The target is a hemerythrin-like domain-containing protein from Nocardioides, and the sequence used here may represent just one domain of it. The site is a largely helical surface on which hydrophobic side chains lie among polar and charged ones.

Target sequence: MTGPLPTWDESARPTTTTYDDADPGAVARGDHLRQIHDMYRQGLDQVAAALDTAVAARDDEAASATALGEARSGIHALGAPVRTAGSWCGQLCRAVEQHHRIEDAVLYPALRAADDGLAAVLDRLGEEHDVVHALLGRLDDALVVVAREPGDPAHLDALVKVYGHFRTLLESHFRYEESQIGTALGVHHVMV

The binder is a 121-residue nanobody that begins as: QVQLQESGGGLVQAGGSLRLSCAASRSIDDFVTTNWYRQPPGMQRELVATINSFNLRLYADSVKGRFTISRDRARNTVYLQMNSLKPEDTGVYYCNAVELNLEKATLNEYWGQGTQVTVSS

This is the structural model for those sequences.
């Protein structure tokens, strides 16, 4: 359950220039991958905003309690914002897992069959999917802890940290994938 | 087998609104995505909107801010709310659903018969 957050070394990523001069029609067809990823980027932004709201509510309650000299339960102030963030994060997590499952089972095998020269890039993308899956497990653990002990403000901080790391890696993964196979999908007419 | 049936098309003046419905013969949670496409007169079919089983949504740039895709699990129906309609929105609107078949490593598509939307100036 504990330990350092899963990660990868971006300097070790294989790259290709095979598709750098592809015709504009192929480039345009391949842009559909970025459009699909934009759906997930919007989800990432929604969860980030919900977490920001939860942090602001916690900070406001702490400041109010100090100013009035009263001990107050954080449960009431954090309940709705934390539930909203948790609900959206859960939906996003399941959607990301399904997206990678489709890529691993359908998209990447079709591309590999069309161009074996992409094998190193596709293998690395699959390895990054394993890291993202591990991070989704760490996110779930952090959400459970916040839900069970909502009065401990350190648990929200831990969730925000895991989420920030997850968002950073997933965005980097999306950019790598778009740059390396987006146009290849267009060239080979592989549906996304 | 999956049956998709569109309804709600018709004639509307520019600036008006319509709501399209796509009723599915199975649970809409079984689909990776449910989509609305349109085919303008004399043109190729184009994607209008997508929703997945996790309520993430995608819209064509030409309809962003005017159209909203949504779904009703209890009725196994996906909707397209179309507001501020323009003559260029005229066309046949099709419902499409995509299902993952892990056993065959394929994506299966299902299409409705289409519903006409005509926006007059």
């Amino acid at each position: 359950m504990t330990g350092p957050l899963p990660t990868w070394d971006e300097s070790a990523r294989p790259t290709t220039t095979t598709y750098d001069d592809a015709d504009p029609g192929a480039v345009a067809r391949g842009d559909h991958l970025r459009q699909i990823h934009d759906m997930y980027r919007q989800g990432l932004d929604q969860v980030a905003a919900a977490l920001d709201t939860a942090v602001a509510a916690r900070d406001d309650e702490a400041a109010s309690a100090t100013a009035l000299g009263e001990a107050r339960s954080g449960i009431h102030a954090l309940g709705a914002p934390v539930r909203t963030a948790g609900s959206w994060c859960g939906q996003l997590c399941r959607a990301v897992e399904q997206h990678h499952r489709i890529e691993d089972a359908v998209l990447y095998p079709a591309l590999r069959a069309a161009d074996d020269g992409l094998a190193a890039v596709l293998d690395r993308l699959g390895e990054e999917h394993d890291v993202v899956h591990a991070l989704l497990g760490r996110l779930d653990d952090a959400l459970v802890v916040v839900a069970r002990e909502p009065g401990d403000p350190a648990h929200l901080d831990a969730l925000v940290k895991v989420y920030g790391h997850f968002r950073t890696l997933l965005e980097s993964h999306f950019r790598y994938e778009e740059s390396q196979i987006g146009t290849a999908l267009g060239v080979h007419h592989v549906m996304v | 087998q999956v049956q998709l049936q569109e309804s709600g098309g018709g004639l509307v003046q520019a600036g008006g609104s319509l709501r399209l419905s796509c009723a599915a013969s199975r649970s809409i949670d079984d689909f990776v995505t449910t989509n609305w496409y349109r085919q303008p007169p004399g043109m190729q079919r184009e994607l209008v909107a997508t929703i997945n089983s996790f309520n993430l949504r995608l819209y064509a740039d030409s309809v962003k801010g005017r159209f909203t895709i949504s779904r009703d699990r209890a009725r196994n129906t996906v909707y397209l709310q179309m507001n501020s309609l323009k003559p260029e929105d005229t066309g046949v609107y099709y419902c499409n659903a995509v299902e993952l078949n892990l056993e065959k490593a394929t994506l299966n598509e299902y299409w409705g018969q289409g519903t006409q939307v005509t926006v007059s100036s």

Residues are numbered sequentially along each chain, not by an antibody scheme, and all mutations are in the nanobody. Every structure is modelled, and every statement about binding is a prediction drawn from those models rather than a measurement.

## Step 1: p.Leu56Phe and p.Ala105Lys

Leu56, in CDR2, packs against target Met39 and Tyr40, while Ala105, in CDR3, only grazes the target's own Ala105 and Val106. The variant's predicted affinity is about that of the starting design, which remains the current lead. Phe56 meets target Met39, Gly43 and Leu92, Lys105 stays peripheral, and binder Phe54 loses target Gln98. Gains and losses may simply cancel.

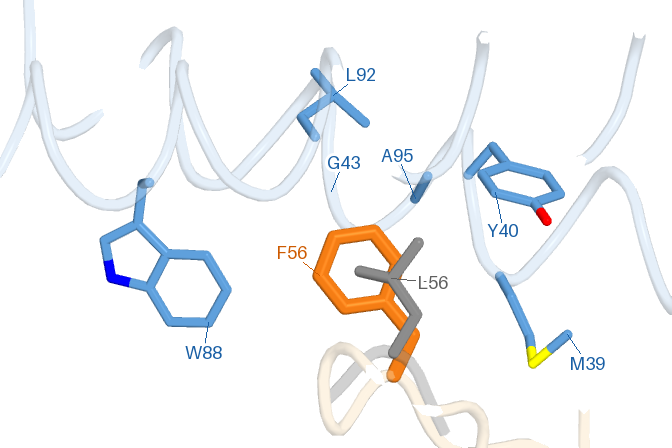
The p.Leu56Phe mutation near target Met39, Tyr40, Gly43 and Leu92, with the old side chain gray, the new one orange and target residues blue. Dashes in these pictures mark polar contacts in a single prediction; the text goes by what most predictions agree on, which may be fewer bonds.

## Step 2: p.Asn52Ser and p.Leu107Ile

Asn52, in CDR2, brushes target Met39, Tyr40 and Ala95, and Leu107, in CDR3, rests on target Ile102. Per the model, the pair probably impairs recognition severely, and it is set aside. No reliable pose emerges. Shortening position 52 or moving the branch point at 107 could loosen the fit, but contacts cannot settle this.

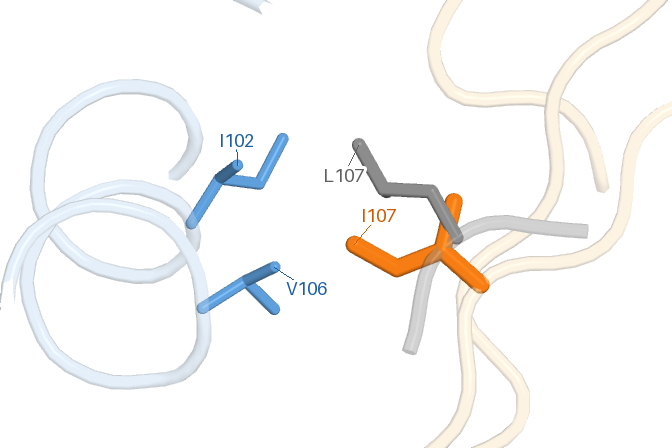
The p.Leu107Ile mutation, overlaid on the earlier design's pose, beside target Ile102 and Val106.

## Step 3: p.Phe54His and p.Leu56Trp

Phe54, in CDR2, lies against target Arg94, Ala95 and Gln98, and Leu56 against Met39 and Tyr40. The variant should bind far less tightly than the current lead and is not kept. The model cannot place it with confidence. Histidine may be too polar or tryptophan too bulky, and the two effects are not separable.

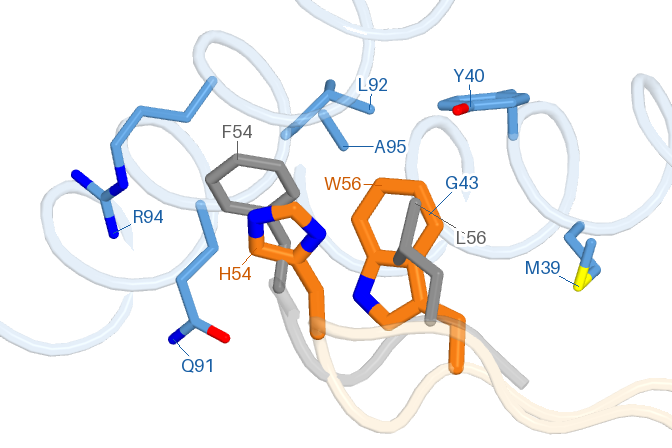
The p.Phe54His and p.Leu56Trp mutations among target Met39, Tyr40, Arg94 and Ala95.

## Step 4: p.Val32Ile and p.Leu56Val

Val32, in CDR1, contacts target Ile102, while Leu56 covers target Met39 and Tyr40. These mutations make predicted binding much weaker, so the lead stands. The pose is again uncertain. Valine may fall short of the surface that leucine reaches, though crowding by binder Ile32 is also possible.

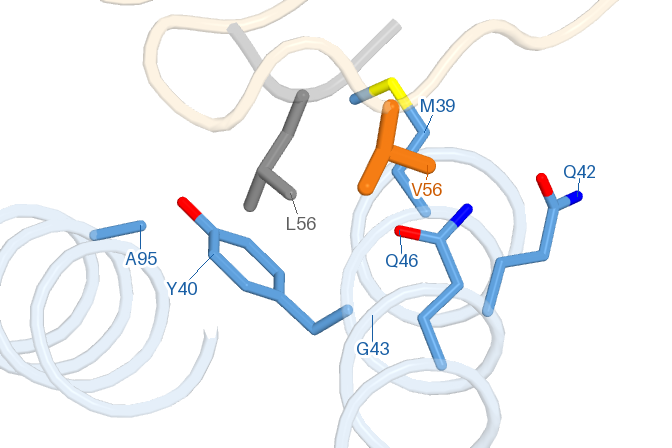
The p.Leu56Val mutation near target Met39, Tyr40 and Gly43.

## Step 5: p.Phe54Leu and p.Leu102Ile

Phe54 packs on target Arg94, Ala95 and Gln98, whereas Leu102, in CDR3, just skims target Arg101 and Ala105. The variant is dropped, as it is expected to bind far worse. It has no dependable pose. Losing a flat ring is a plausible cause, although a change in CDR3 shape cannot be excluded.

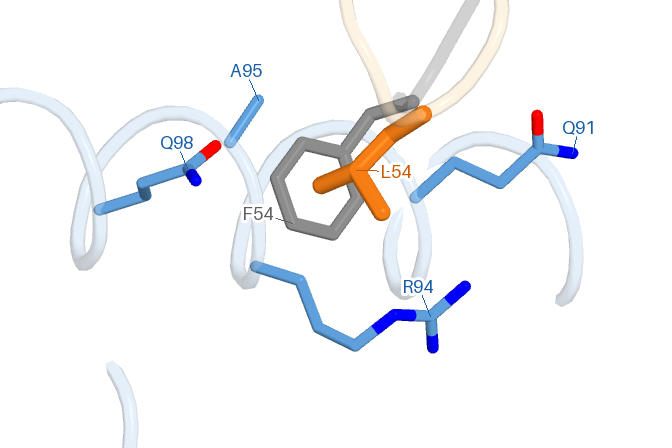
The p.Phe54Leu mutation beside target Gln91, Arg94, Ala95 and Gln98.

## Step 6: p.Asn52Asp and p.Arg57Gln

Both CDR2 residues make only light contact, Asn52 with target Met39, Tyr40 and Ala95, and Arg57 with target Met39 and Gln42. The variant's modelled affinity seems lower than the current lead's, and it is discarded. Asp52 grazes target Gln91 and Ala95 and Gln57 makes no lasting contact, although binder Leu56 gains target Leu92. A carboxylate may be poorly accommodated near this rather hydrophobic patch, or the arginine may be missed.

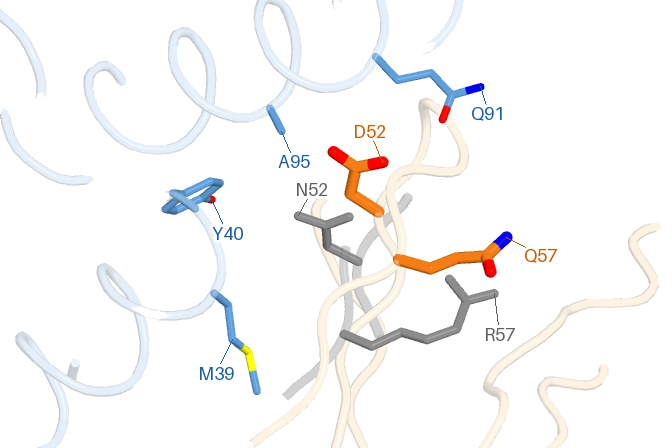
The p.Asn52Asp and p.Arg57Gln mutations near target Met39, Tyr40, Gln91 and Ala95.

## Step 7: p.Phe54Tyr and p.Thr106Phe

Phe54 sits on target Arg94, Ala95 and Gln98, and Thr106, in CDR3, lies at the edge of target Val106. According to the model, the pair probably impairs recognition, so neither is retained. Tyr54 loses Ala95, and Phe106 remains marginal. Binder Leu56 leaves target Met39 and Tyr40, and binder Val32 trades target Ile102 for Gln98. Framework Tyr37 gains a hydrogen bond to target His32 and Leu47 reaches target Met39, apparently too little to offset the lost packing.

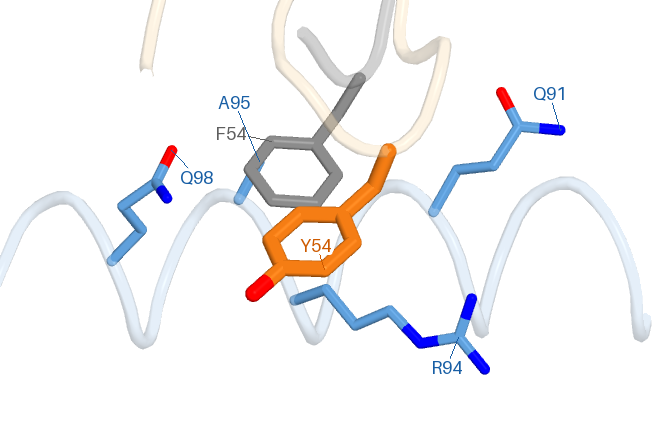
The p.Phe54Tyr mutation beside target Gln91, Arg94, Ala95 and Gln98.

## Step 8: p.Phe54Asp and p.Leu100Gln

Phe54 covers target Arg94, Ala95 and Gln98, and Leu100, in CDR3, packs against target Ile102. The variant should bind much less tightly than the current lead and goes no further. No trustworthy pose is found. Aspartate could in principle pair with Arg94, but stripping two hydrophobic contacts probably costs more.

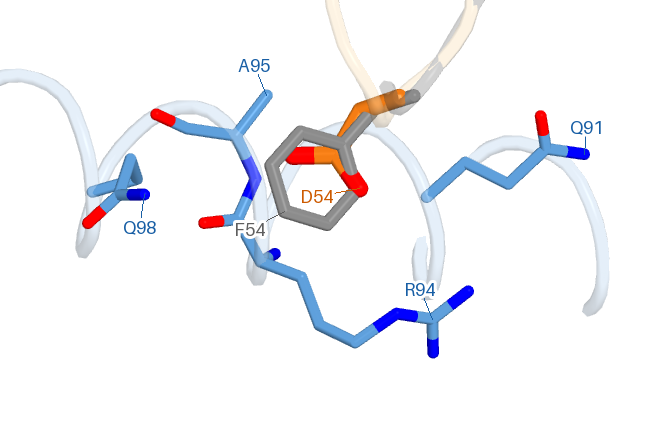
The p.Phe54Asp mutation, overlaid on the earlier design's pose, near target Arg94, Ala95 and Gln98.

## Step 9: p.Leu56Phe

Leu56, the partner of target Met39 and Tyr40, now changes alone. The mutation makes predicted binding essentially no different, and the lead is unchanged. Phe56 keeps both partners and adds target Gly43, Gln91, Leu92 and Ala95. The ring evidently fits, but a broader footprint need not mean higher predicted affinity.

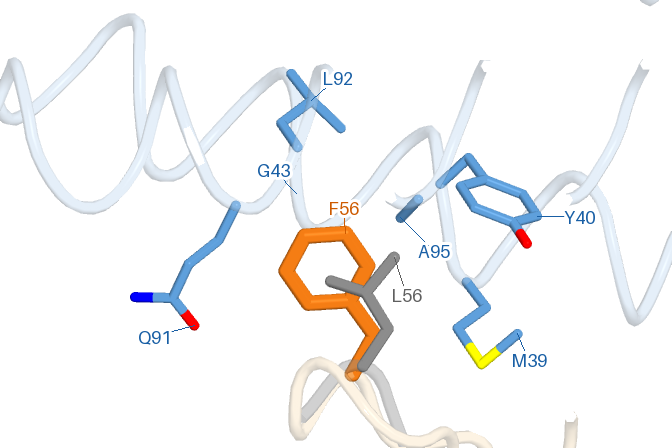
The p.Leu56Phe mutation among target Met39, Tyr40, Gly43, Gln91, Leu92 and Ala95.

## Step 10: p.Leu56Phe and p.Leu100Phe

Leu56 contacts target Met39 and Tyr40, and Leu100 packs only on target Ile102. This variant is kept as the current lead, since it is predicted to bind better. Phe56 settles much as in step 9, Phe100 spreads across target Ile102, Ala105 and Val106, and binder Leu107 also reaches Val106. Because p.Leu56Phe alone is neutral, the gain likely comes from Phe100 covering more hydrophobic surface, perhaps helped by Phe56.

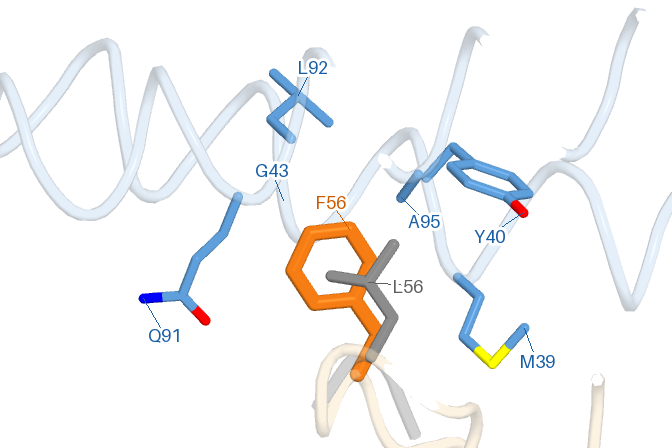
The p.Leu56Phe mutation beside target Met39, Tyr40, Gln91, Leu92 and Ala95.

## Step 11: p.Asn52Trp and p.Glu109His

Asn52 lightly touches target Met39 and Tyr40, while Glu109, in CDR3, lies on target Met191. The variant's computed affinity appears far higher than the current lead's, and both mutations are carried forward. Trp52 packs on target Tyr40 and Ala95, and His109 retains Met191. In the framework, Tyr37 packs against and hydrogen-bonds to target His32, and Gln44 meets target Ala28. Binder Val32, Phe54 and Leu58 give up target Ile102, Gln98 and Gln35, respectively. The indole may fill space that asparagine leaves empty, but removing the charge at 109 could also contribute.

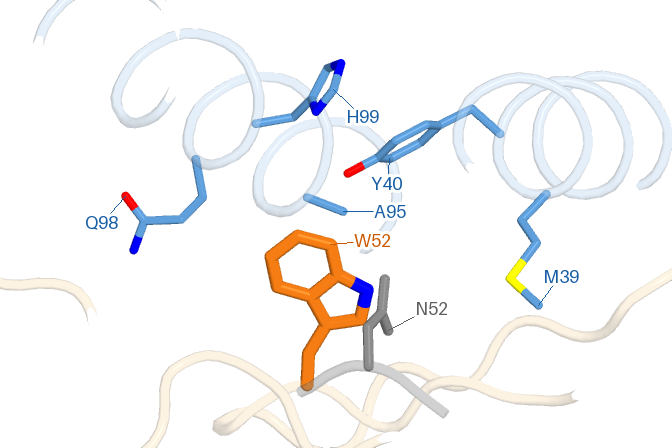
The p.Asn52Trp mutation near target Met39, Tyr40 and Ala95.

## Step 12: p.Thr50Ala

Thr50, in CDR2, has only a glancing contact with target Met39. Per the model, the mutation probably leaves recognition intact, and it is not adopted. Ala50 packs on Met39, while binder Val32 loses target Gln98. The threonine hydroxyl therefore seems dispensable.

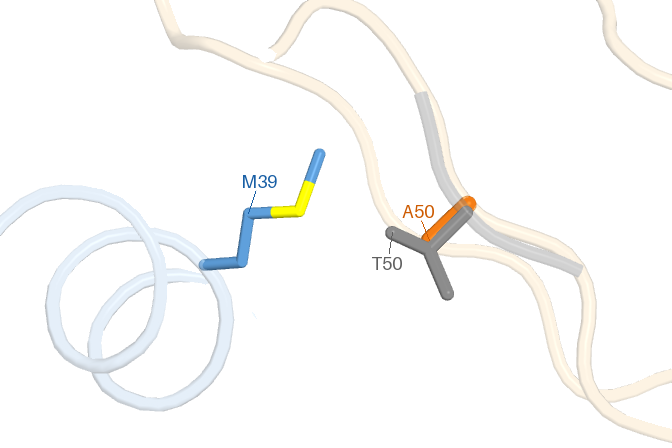
The p.Thr50Ala mutation beside target Met39.

## Step 13: p.Tyr59Trp

Tyr59, in CDR2, brushes target Met39 and Gln42. The variant should bind more tightly than the current lead, and it takes that role. Trp59 packs against target Gln42, Gln46 and Trp88, although binder Asp61 loses Gln42. The larger ring system probably reaches surface that tyrosine cannot.

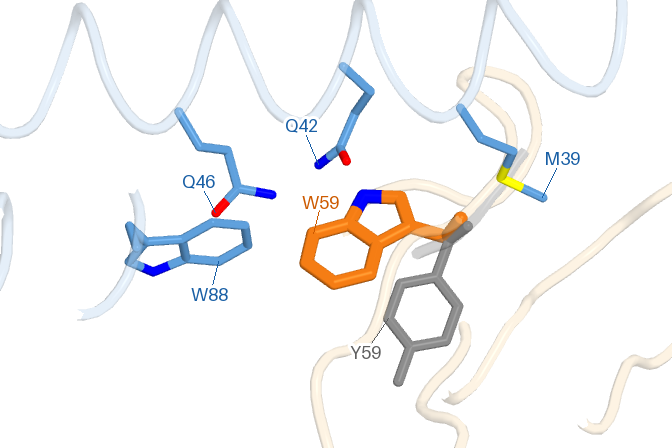
The p.Tyr59Trp mutation among target Met39, Gln42, Gln46 and Trp88.

## Step 14: p.Phe56Gln and p.Leu58Phe

In CDR2 of the current lead, Phe56 contacts target Trp88, Gln91, Leu92 and Ala95, and Leu58 contacts target Met39, Tyr40 and Trp88. The pair makes predicted binding far weaker and is rejected. Gln56 keeps only Gln91, and Phe58 shifts to target Asp38, Met39 and Gln42. Binder Trp59 loses target Gln46 and Trp88, and Leu47 loses target Ile36. The hydrophobic cluster around Trp88 appears to unravel, through polarity at 56, bulk at 58 or both.

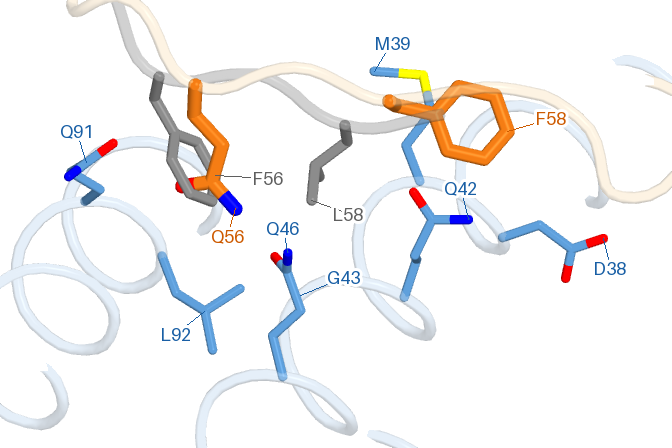
The p.Phe56Gln and p.Leu58Phe mutations near target Asp38, Met39, Gln42, Gln91 and Leu92.

## Step 15: p.Trp52Asn and p.Phe100Leu

Trp52 packs on target Tyr40 and Ala95, and Phe100 spans target Arg101, Ile102, Ala105 and Val106. The double reversion is dropped, with far worse binding expected. Asn52 only grazes target Met39 and Tyr40, and Leu100 holds just Ile102. Binder Tyr37 stops packing on target His32, and Leu47 loses target Ile36 and its backbone hydrogen bond to target Gln35. Some earlier CDR2 contacts return, but they seemingly cannot replace the two aromatic side chains.

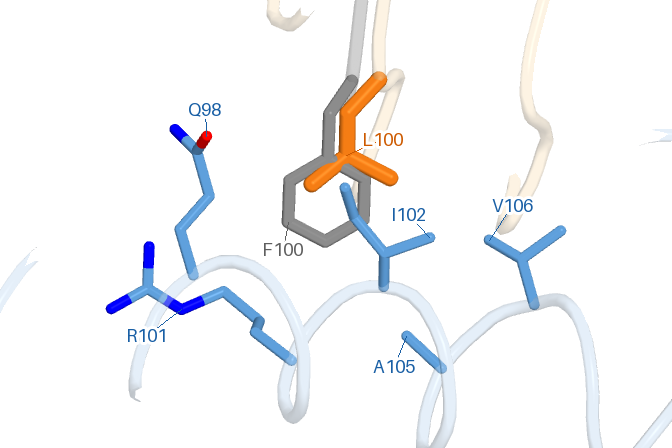
The p.Phe100Leu mutation near target Arg101, Ile102, Ala105 and Val106.

## What the predictions favor

The best design is that of step 13, carrying p.Asn52Trp, p.Leu56Phe, p.Tyr59Trp, p.Leu100Phe and p.Glu109His. Its interface is confidently modelled, and it is predicted to bind far better than the starting design.

Final sequence: QVQLQESGGGLVQAGGSLRLSCAASRSIDDFVTTNWYRQPPGMQRELVATIWSFNFRLWADSVKGRFTISRDRARNTVYLQMNSLKPEDTGVYYCNAVEFNLEKATLNHYWGQGTQVTVSS

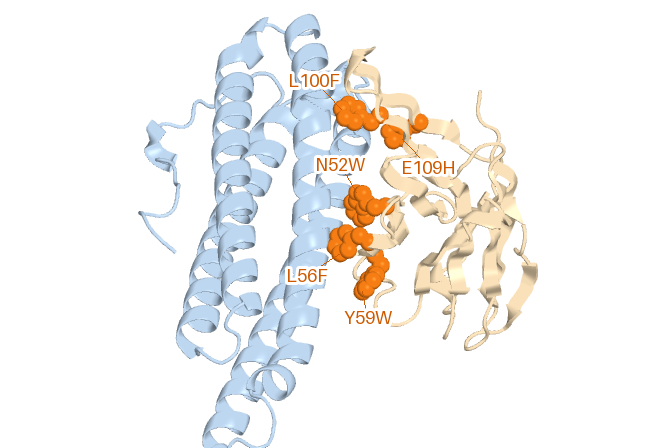
The whole final complex, with the target pale blue, the binder pale orange and side chains that differ from the start as orange spheres.

The predictions favor broad aromatic coverage of the target's helices. In CDR2, that means Trp52 on target Tyr40 and Ala95, Phe54 on Gln91, Arg94 and Ala95, and Phe56, Leu58 and Trp59 gathered around target Trp88, with leucine also serving at 56 in the starting design. In CDR3, Phe100 and Leu107 cover target Ile102 and Val106, while His109 packs on target Met191 and hydrogen-bonds to the backbone of Val192. Val32 in CDR1 rests on target Gln98. The framework adds hydrogen bonds from Tyr37 to target His32 and from the Leu47 backbone to target Gln35, along with packing of Trp111 on Met191.

The models argue against small polar or acidic residues at binder position 52, replacing Phe54, polar residues at 56 or 100, valine or tryptophan at 56, and phenylalanine at 58. These warnings all come from paired mutations, so the share of each is uncertain.